The target is the FlgN protein.

Target sequence: MSIDTLSEKLANLMTEETNLLNSISDKEEKLQKALRENKWDDMEIIINSLSPLSLKMEKVEAERDKTFNTLKRELNKKEDDGFYAVAMHMNDKNREDCLGGYRRMKIALLKMQGITAGIDQYVRTVGETSRAVLEEVFPHRKGRIYSNRGCEKPVQADPMILNRHL

Starting nanobody, numbered sequentially along the chain: EVQLQASGGGLVQAGGSLRLSCAASGSDFRIISMAWYRQSPGKERELVAKSFLGRPTYADSVKGRFTISNDAAKNTVDLQMNSLKPEDTAVYYCNALPYDRSGFFLRFRNVWGQGTQVTVSS

Predicted starting complex, target first:
């Protein structure tokens, strides 16, 4: 695939991911409301609708990461080079599309992260023991987008709490 | 990976009682719902009782006779079945809705246990 074709594919994948993130956020906001209002039937409907979106998101993220890594190889970039270093080598149209798409995707991701963390905290409080483990939110988790190279610190990984309460 | 183990089935006379138990095991999960379903020959699997965030709901056919209870510390859900009728004869299945946190969003997946036979004789 040419640089131009890979760059167009990357922009399209970021747009698709942004649409999925917004769809998940909308459903999670409704889930938050249903949880607070004890609308049990609504909660189940919303939760069942989230599962296919989550699976689709995993697939889109994998394809985006593959496309980005292929671009880096075609540009002779180092494995740890980030999105902006790659974007400098795109034609003007593709660069503008990818920069705009990256920005929009990042904003959608941050919004969704906040909603998800609130729901997870609520479920932990209602459905389990009061053992509280405050998860730190590090901005470096942005590496899920394009900077993840093995120096990533887990932010949400606390398996012992889940094992004890479930 | 979450696994469910169901126990407590058997043969009982009409009017009798049985207690079913379901235990969830695995790592890195939380369970938002645990439930019992049943399936009689030639019929579709139907919900019997559910504990959703600790709140019970029951099928109309078992209200007042069956009681679901859960222990979040042990990840178990029990179904106490009283005043059993021949119509309650079925294979009973435990179901759970675990989730984990995949970085940015919650992942939900239904998990099913193996069935346990409940037979109520006249």
């Amino acid at each position: 695939m040419s640089i131009d074709t890979l760059s167009e594919k990357l922009a399209n994948l970021m747009t698709e991911e942004t649409n999925l993130l917004n769809s998940i956020s909308d459903k999670e906001e409704k889930l938050q409301k249903a949880l607070r209002e004890n609308k049990w039937d609504d909660m189940e409907i919303i939760i069942n609708s989230l599962s296919p979106l989550s699976l689709k998101m995993e697939k889109v993220e994998a394809e985006r990461d593959k496309t980005f890594n292929t671009l880096k190889r075609e540009l002779n970039k180092k494995e740890d080079d980030g999105f902006y270093a790659v974007a400098m080598h795109m034609n003007d149209k593709n660069r503008e599309d990818c920069l705009g798409g990256y920005r929009r995707m990042k904003i959608a991701l941050l919004k969704m992260q906040g909603i998800t963390a609130g729901i997870d905290q609520y479920v932990r409080t209602v459905g389990e023991t009061s053992r509280a483990v405050l998860e730190e939110v590090f901005p470096h988790r942005k590496g899920r987008i394009y900077s993840n190279r093995g120096c990533e610190k887990p932010v949400q990984a606390d398996p012992m709490i889940l094992n004890r309460h479930l | 990976e979450v696994q469910l183990q169901a126990s407590g089935g058997g043969l009982v006379q009409a009017g009798g009682s049985l207690r079913l138990s379901c235990a969830a095991s695995g790592s890195d999960f939380r369970i938002i719902s645990m439930a019992w379903y049943r399936q009689s020959p030639g019929k579709e699997r139907e919900l019997v009782a559910k504990s959703f965030l600790g709140r019970p709901t029951y099928a109309d056919s078992v209200k007042g006779r069956f009681t679901i209870s859960n222990d979040a510390a042990k990840n178990t859900v029990d179904l106490q079945m009283n005043s059993l009728k021949p119509e309650d004869t079925a294979v009973y299945y435990c179901n759970a809705l675990p989730y984990d946190r995949s970085g940015f969003f919650l992942r939900f997946r239904n998990v099913w246990g193996q069935g346990t036979q409940v037979t109520v004789s006249s």

All structures and binding outcomes here come from computed models of the interface, not from measurement.

## Variant 1: positions 26, 101 and 104

With threonine in place of Gly26 in CDR1, and isoleucine in place of Arg101 and methionine in place of Phe104 in CDR3, predicted affinity rises sharply. Position 101 trades a salt bridge to target Asp120 for packing against Thr116 and Asp120. Met104 keeps target Leu109 and reaches Glu61 instead of Gln113, while Thr26 makes no lasting contact. Aliphatic side chains may fit this helical surface better, although the binder also shifts and no change is isolated. This variant becomes the parent.

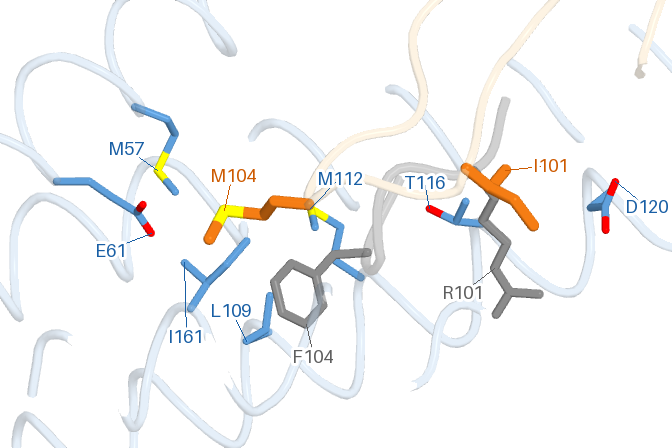
Methionine at 104 and isoleucine at 101 near target Leu109, Thr116 and Asp120, with old side chains overlaid in gray, new ones orange and target residues blue. The close-ups each come from a single predicted structure, whose polar contacts are dashed; the description keeps to bonds found in a majority of the models.

## Variant 2: positions 98, 99 and 102

Alanine in place of Pro98, phenylalanine in place of Tyr99 and arginine in place of Ser102, all in CDR3, are strongly disfavored by the calculation. Tyr99 hydrogen-bonds to target Asp120 and packs against it and Val123, whereas Phe99, lacking the hydroxyl, only grazes Asp120. Positions 98 and 102 have no stable partner, but nearby contacts with target Thr116 and Ile119 disappear, suggesting a displaced loop.

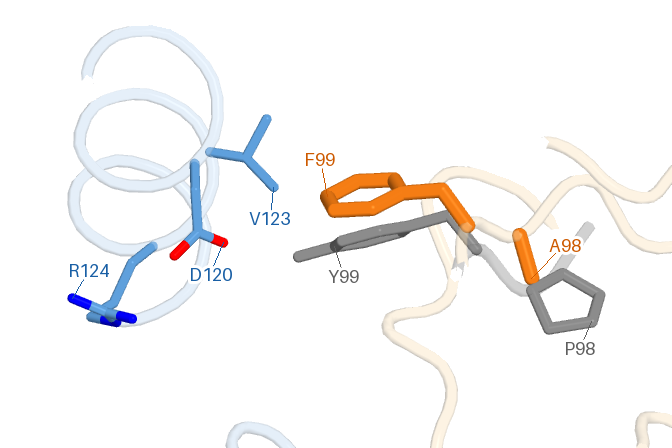
Phenylalanine at 99 and alanine at 98, with target Asp120, Val123 and Arg124.

## Variant 3: positions 29 and 99

Predicted affinity falls steeply with threonine in place of Phe29 in CDR1 and phenylalanine in place of Tyr99. Phe29 has no regular target contact in the parent, while the Tyr99 hydroxyl bonds to target Asp120. The variant cannot be placed reliably, so its contacts offer no explanation.

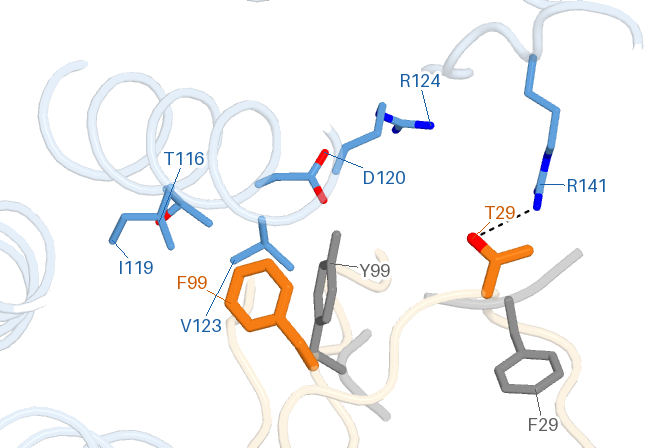
Phenylalanine at 99 and threonine at 29, with target Asp120, Val123 and Arg141.

## Variant 4: positions 30, 32 and 102

Leucine in place of both Arg30 and Ile32 in CDR1, with aspartate in place of Ser102, is heavily disfavored by the calculation. Leu30 removes a like-charge approach to target Arg124 but forfeits a salt bridge to Asp120, which may matter more. Leu32 keeps target Met43 and exchanges Leu35 for Val123. Asp102 finds no partner.

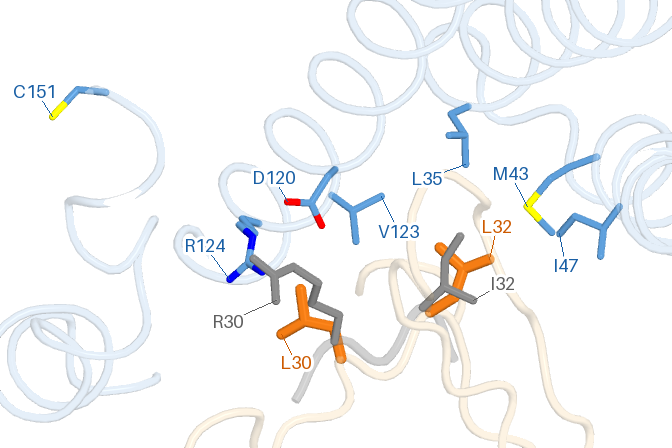
Leucines at 30 and 32, with target Leu35, Met43, Asp120 and Arg124.

## Variant 5: positions 31, 101 and 105

This variant has methionine in place of Ile31, tyrosine in place of Ile101 and valine in place of Phe105, and predicted affinity falls sharply. Position 31, in CDR1, still only brushes target Val123, and Tyr101 adds contacts with target Ala117 and Lys153. In CDR3, Val105 touches target Ser54 and Met57 but loses Ile24 and Met112, probably underfilling that hydrophobic site.

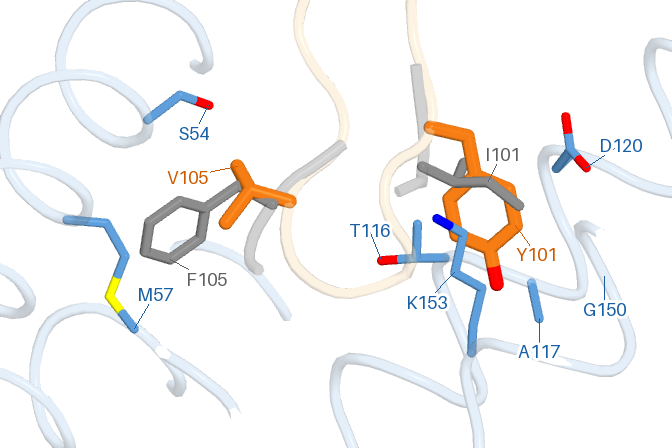
Tyrosine at 101 and valine at 105, with target Ser54, Met57, Thr116 and Asp120.

## Variant 6: positions 29 and 102

Threonine in place of Phe29 and arginine in place of Ser102 leave predicted affinity essentially unchanged. Neither original residue engages the target consistently. Thr29 merely skims target Asn148 and Arg102 stays free, as fits peripheral positions. The parent is retained.

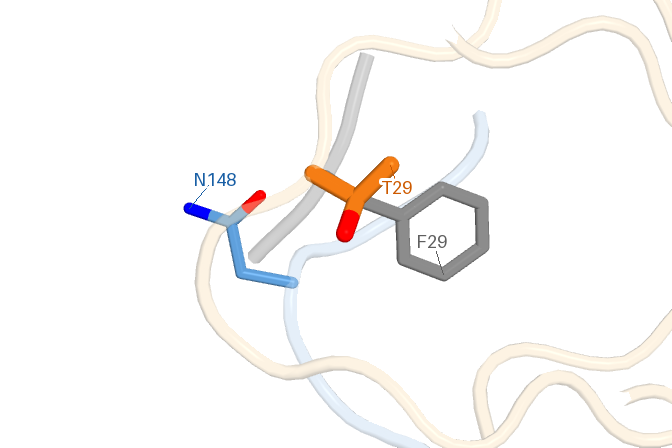
Threonine at 29, with target Asn148.

## Variant 7: positions 98 and 99

Alanine in place of Pro98 and phenylalanine in place of Tyr99 bring a large fall in predicted affinity. Phe99 keeps target Val123 but loses Asp120. As the binder shifts, it gains target Glu61 and Leu50 and gives up Ile24 and Ile119. The pair is thus disfavored even without the Arg102 of variant 2.

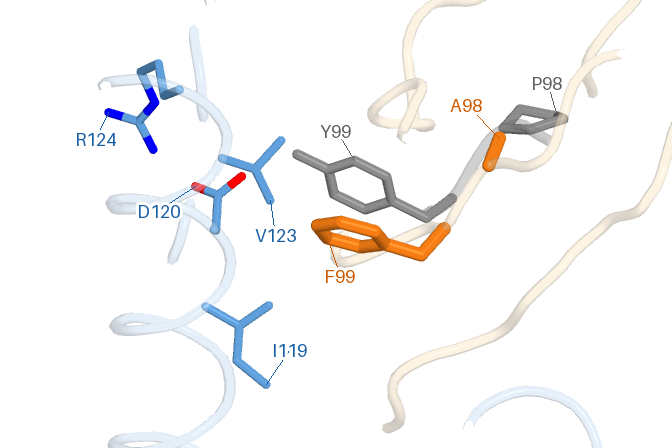
Phenylalanine at 99 and alanine at 98, with target Ile119, Asp120 and Val123.

## Variant 8: positions 27, 97 and 105

The calculation disfavors threonine in place of Ser27, valine in place of Leu97 and tyrosine in place of Phe105. Position 27, in CDR1, remains off the interface, and the shorter Val97 in CDR3 loses a marginal contact with target Ile47. Tyr105 keeps target Met112 but exchanges Ile24 and Met57 for Ser54, perhaps because a hydroxyl suits the nonpolar site poorly.

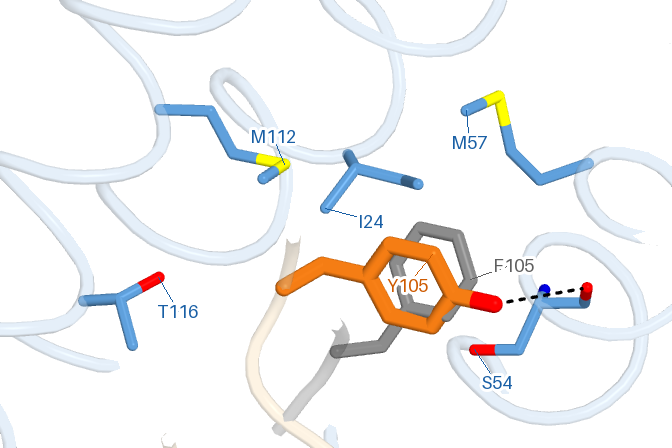
Tyrosine at 105, with target Ile24, Ser54, Met57 and Met112.

## Variant 9: positions 55, 99 and 108

With serine in place of Arg55 in CDR2, and lysine in place of Tyr99 and tyrosine in place of Phe108 in CDR3, predicted affinity falls steeply. In the parent, Arg55 rests on target Asn38 and Trp40, Tyr99 on Asp120 and Val123, and Phe108 on Leu31 and Ile47. Added polarity beside hydrophobic residues may be costly, but no dependable binding mode emerges to show it.

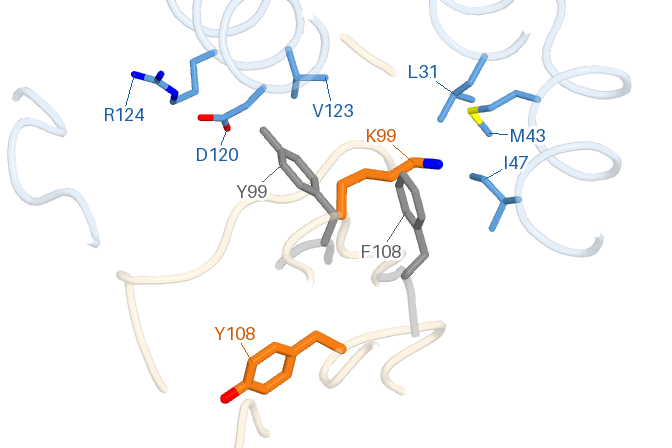
Lysine at 99 and tyrosine at 108, overlaid on the parent's pose near target Leu31, Ile47 and Asp120.

## Variant 10: positions 28, 53 and 107

Serine in place of Asp28, isoleucine in place of Leu53 and tyrosine in place of Arg107, one in each CDR, are strongly disfavored by the calculation. Position 28 stays unengaged, and Ile53 preserves packing against target Val126. Tyr107 reduces a salt bridge with target Glu58 to a hydrogen bond, and binder Met104 leaves target Glu61. These modest differences do not clearly explain so large a fall.

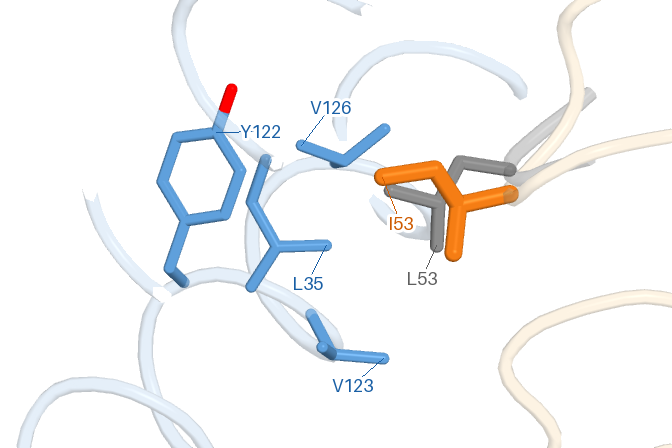
Isoleucine at 53, with target Leu35, Tyr122 and Val126.

## Variant 11: positions 53, 99 and 104

Predicted affinity falls far below the parent's with histidine in place of Leu53, glutamate in place of Tyr99 and tryptophan in place of Met104. The binder's placement is uncertain. Judging from the parent, Glu99 could repel target Asp120, His53 brings polarity to target Val126, and Trp104 may crowd target Leu109.

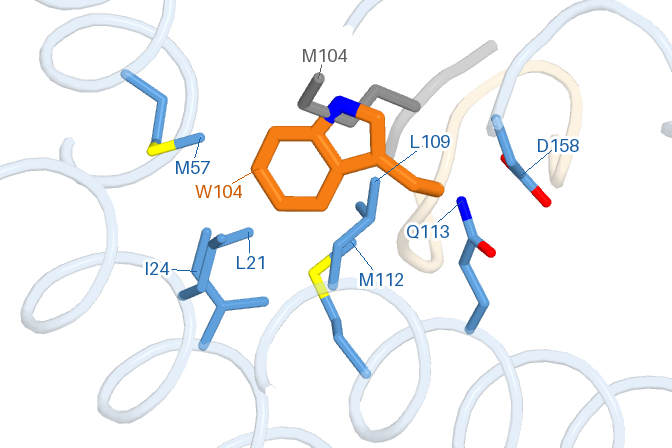
Tryptophan at 104, overlaid on the parent's pose near target Leu109, Met112 and Gln113.

## Variant 12: positions 29, 98 and 99

Threonine in place of Phe29, alanine in place of Pro98 and phenylalanine in place of Tyr99 are together favored by the calculation. Phe99 loses the hydrogen bond but still packs against target Asp120 and Val123, while Thr29 and Ala98 make no lasting contact. Binder Ser33 and Leu97 now meet target Trp40, and binder Leu53 reaches Leu35, although the contact with target Glu61 and salt bridge to Glu58 are lost.

Because Phe99 is strongly disfavored with either companion alone, the benefit appears to depend on the combination, possibly through loop shape. This variant becomes the parent.

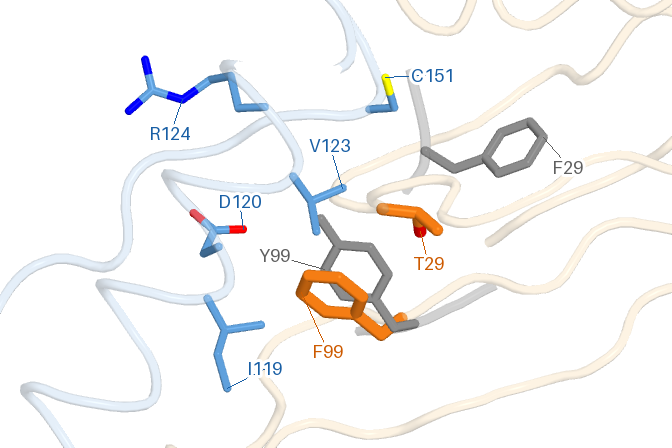
Phenylalanine at 99 and threonine at 29, with target Asp120, Val123 and Arg124.

## Variant 13: positions 32, 101 and 103

With asparagine in place of Ile32, valine in place of Ile101 and asparagine in place of Gly103, predicted affinity falls sharply. No reliable pose results, so explanations are tentative. Asn32 puts an amide near hydrophobic target Leu35 and Met43, Val101 offers less surface to target Thr116 and Asp120, and losing the noncontacting glycine may strain CDR3.

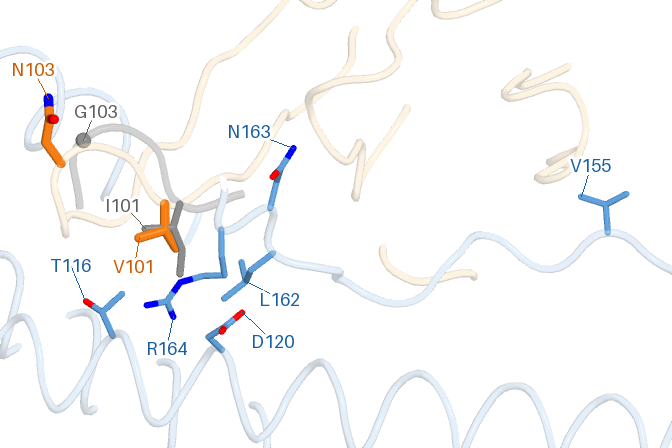
Valine at 101 and asparagine at 103, with target Thr116, Asp120 and Leu162.

## Variant 14: positions 27, 30 and 105

The calculation strongly disfavors asparagine in place of Ser27, isoleucine in place of Arg30 and tyrosine in place of Phe105. Asn27 has no stable partner. Ile30 retains only target Arg124, losing Val123 and, as in variant 4, the Asp120 salt bridge. Tyr105 gains a hydrogen bond to target Glu61 but again loses Ile24.

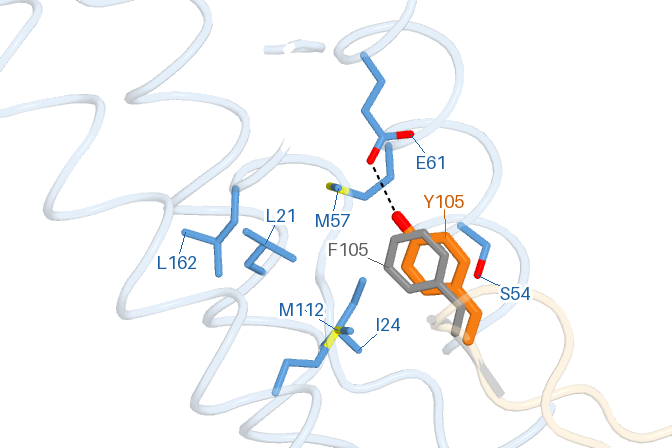
Tyrosine at 105, with target Ile24, Met57, Glu61 and Met112.

## Variant 15: positions 27 and 102

Predicted affinity rises with glycine in place of Ser27 and arginine in place of Ser102. The pose shifts, but neither position touches the target consistently before or after, so contacts do not explain the gain. Both changes pass into the parent.

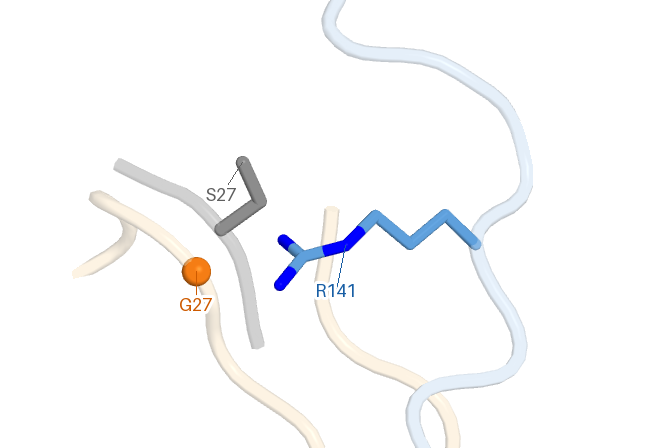
Glycine at 27, with the previous binder overlaid and target Arg141 shown.

## Variant 16: positions 33 and 105

Arginine in place of Ser33 in CDR1 and leucine in place of Phe105 are disfavored by the calculation. Arg33 trades packing on target Trp40 for a salt bridge to Glu44. Leu105 keeps target Ser54, Met57 and Met112 but no longer reaches Ile24. Packing also rearranges elsewhere, and the new charge pair apparently fails to compensate.

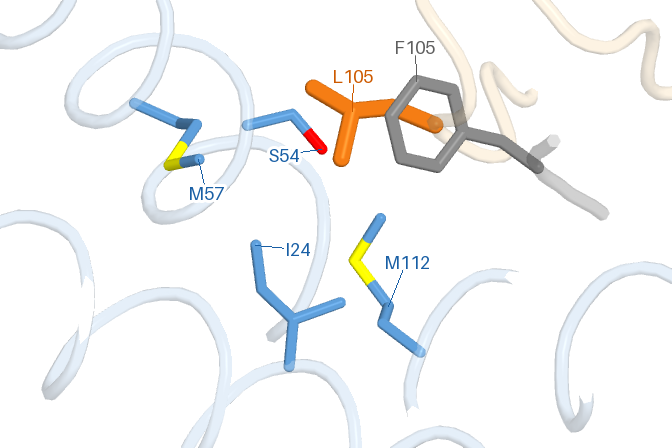
Leucine at 105, with target Ile24, Ser54, Met57 and Met112.

## The resulting design

The best design is variant 15: EVQLQASGGGLVQAGGSLRLSCAASTGDTRIISMAWYRQSPGKERELVAKSFLGRPTYADSVKGRFTISNDAAKNTVDLQMNSLKPEDTAVYYCNALAFDIRGMFLRFRNVWGQGTQVTVSS

It carries Thr26, Gly27, Thr29, Ala98, Phe99, Ile101, Arg102 and Met104, and its predicted affinity is far above that of the start, with a confidently modelled interface.

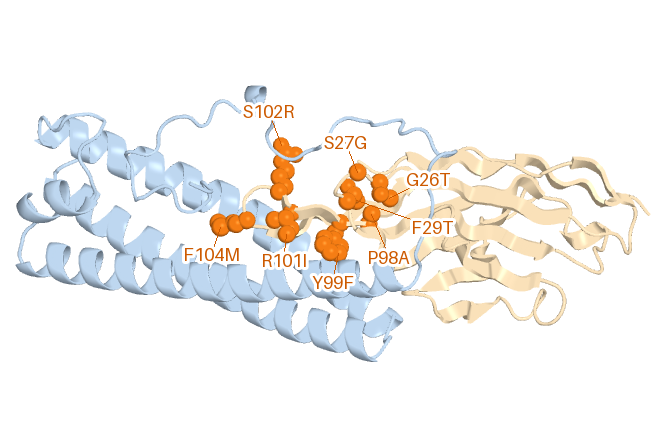
The final complex, with the target pale blue, the binder pale orange and side chains that differ from the start as orange spheres.

The predictions favor a largely hydrophobic CDR3 laid across the FlgN helices. Aliphatic Ile101 and Met104 cover target Thr116, Asp120, Leu109 and Met112, while binder Leu106 meets Ile119 and binder Phe108 meets Leu31 and Ile47. Position 105 appears to need phenylalanine, the only residue tried there that reaches target Ile24. Position 99 suits an aromatic ring against target Asp120 and Val123, with phenylalanine favored only alongside both Thr29 and Ala98. Outside CDR3, the favored designs keep Arg30 paired with target Asp120, and the final design uses Phe52 and Leu53 to cover target Leu35, Trp40, Met43 and Val126.

The calculation disfavors variants with a charge at 99, an aliphatic residue at 30, or a smaller or hydroxyl-bearing side chain at 105, even when new polar bonds form. Because changes come in groups, these preferences are inferences and are best judged in combination.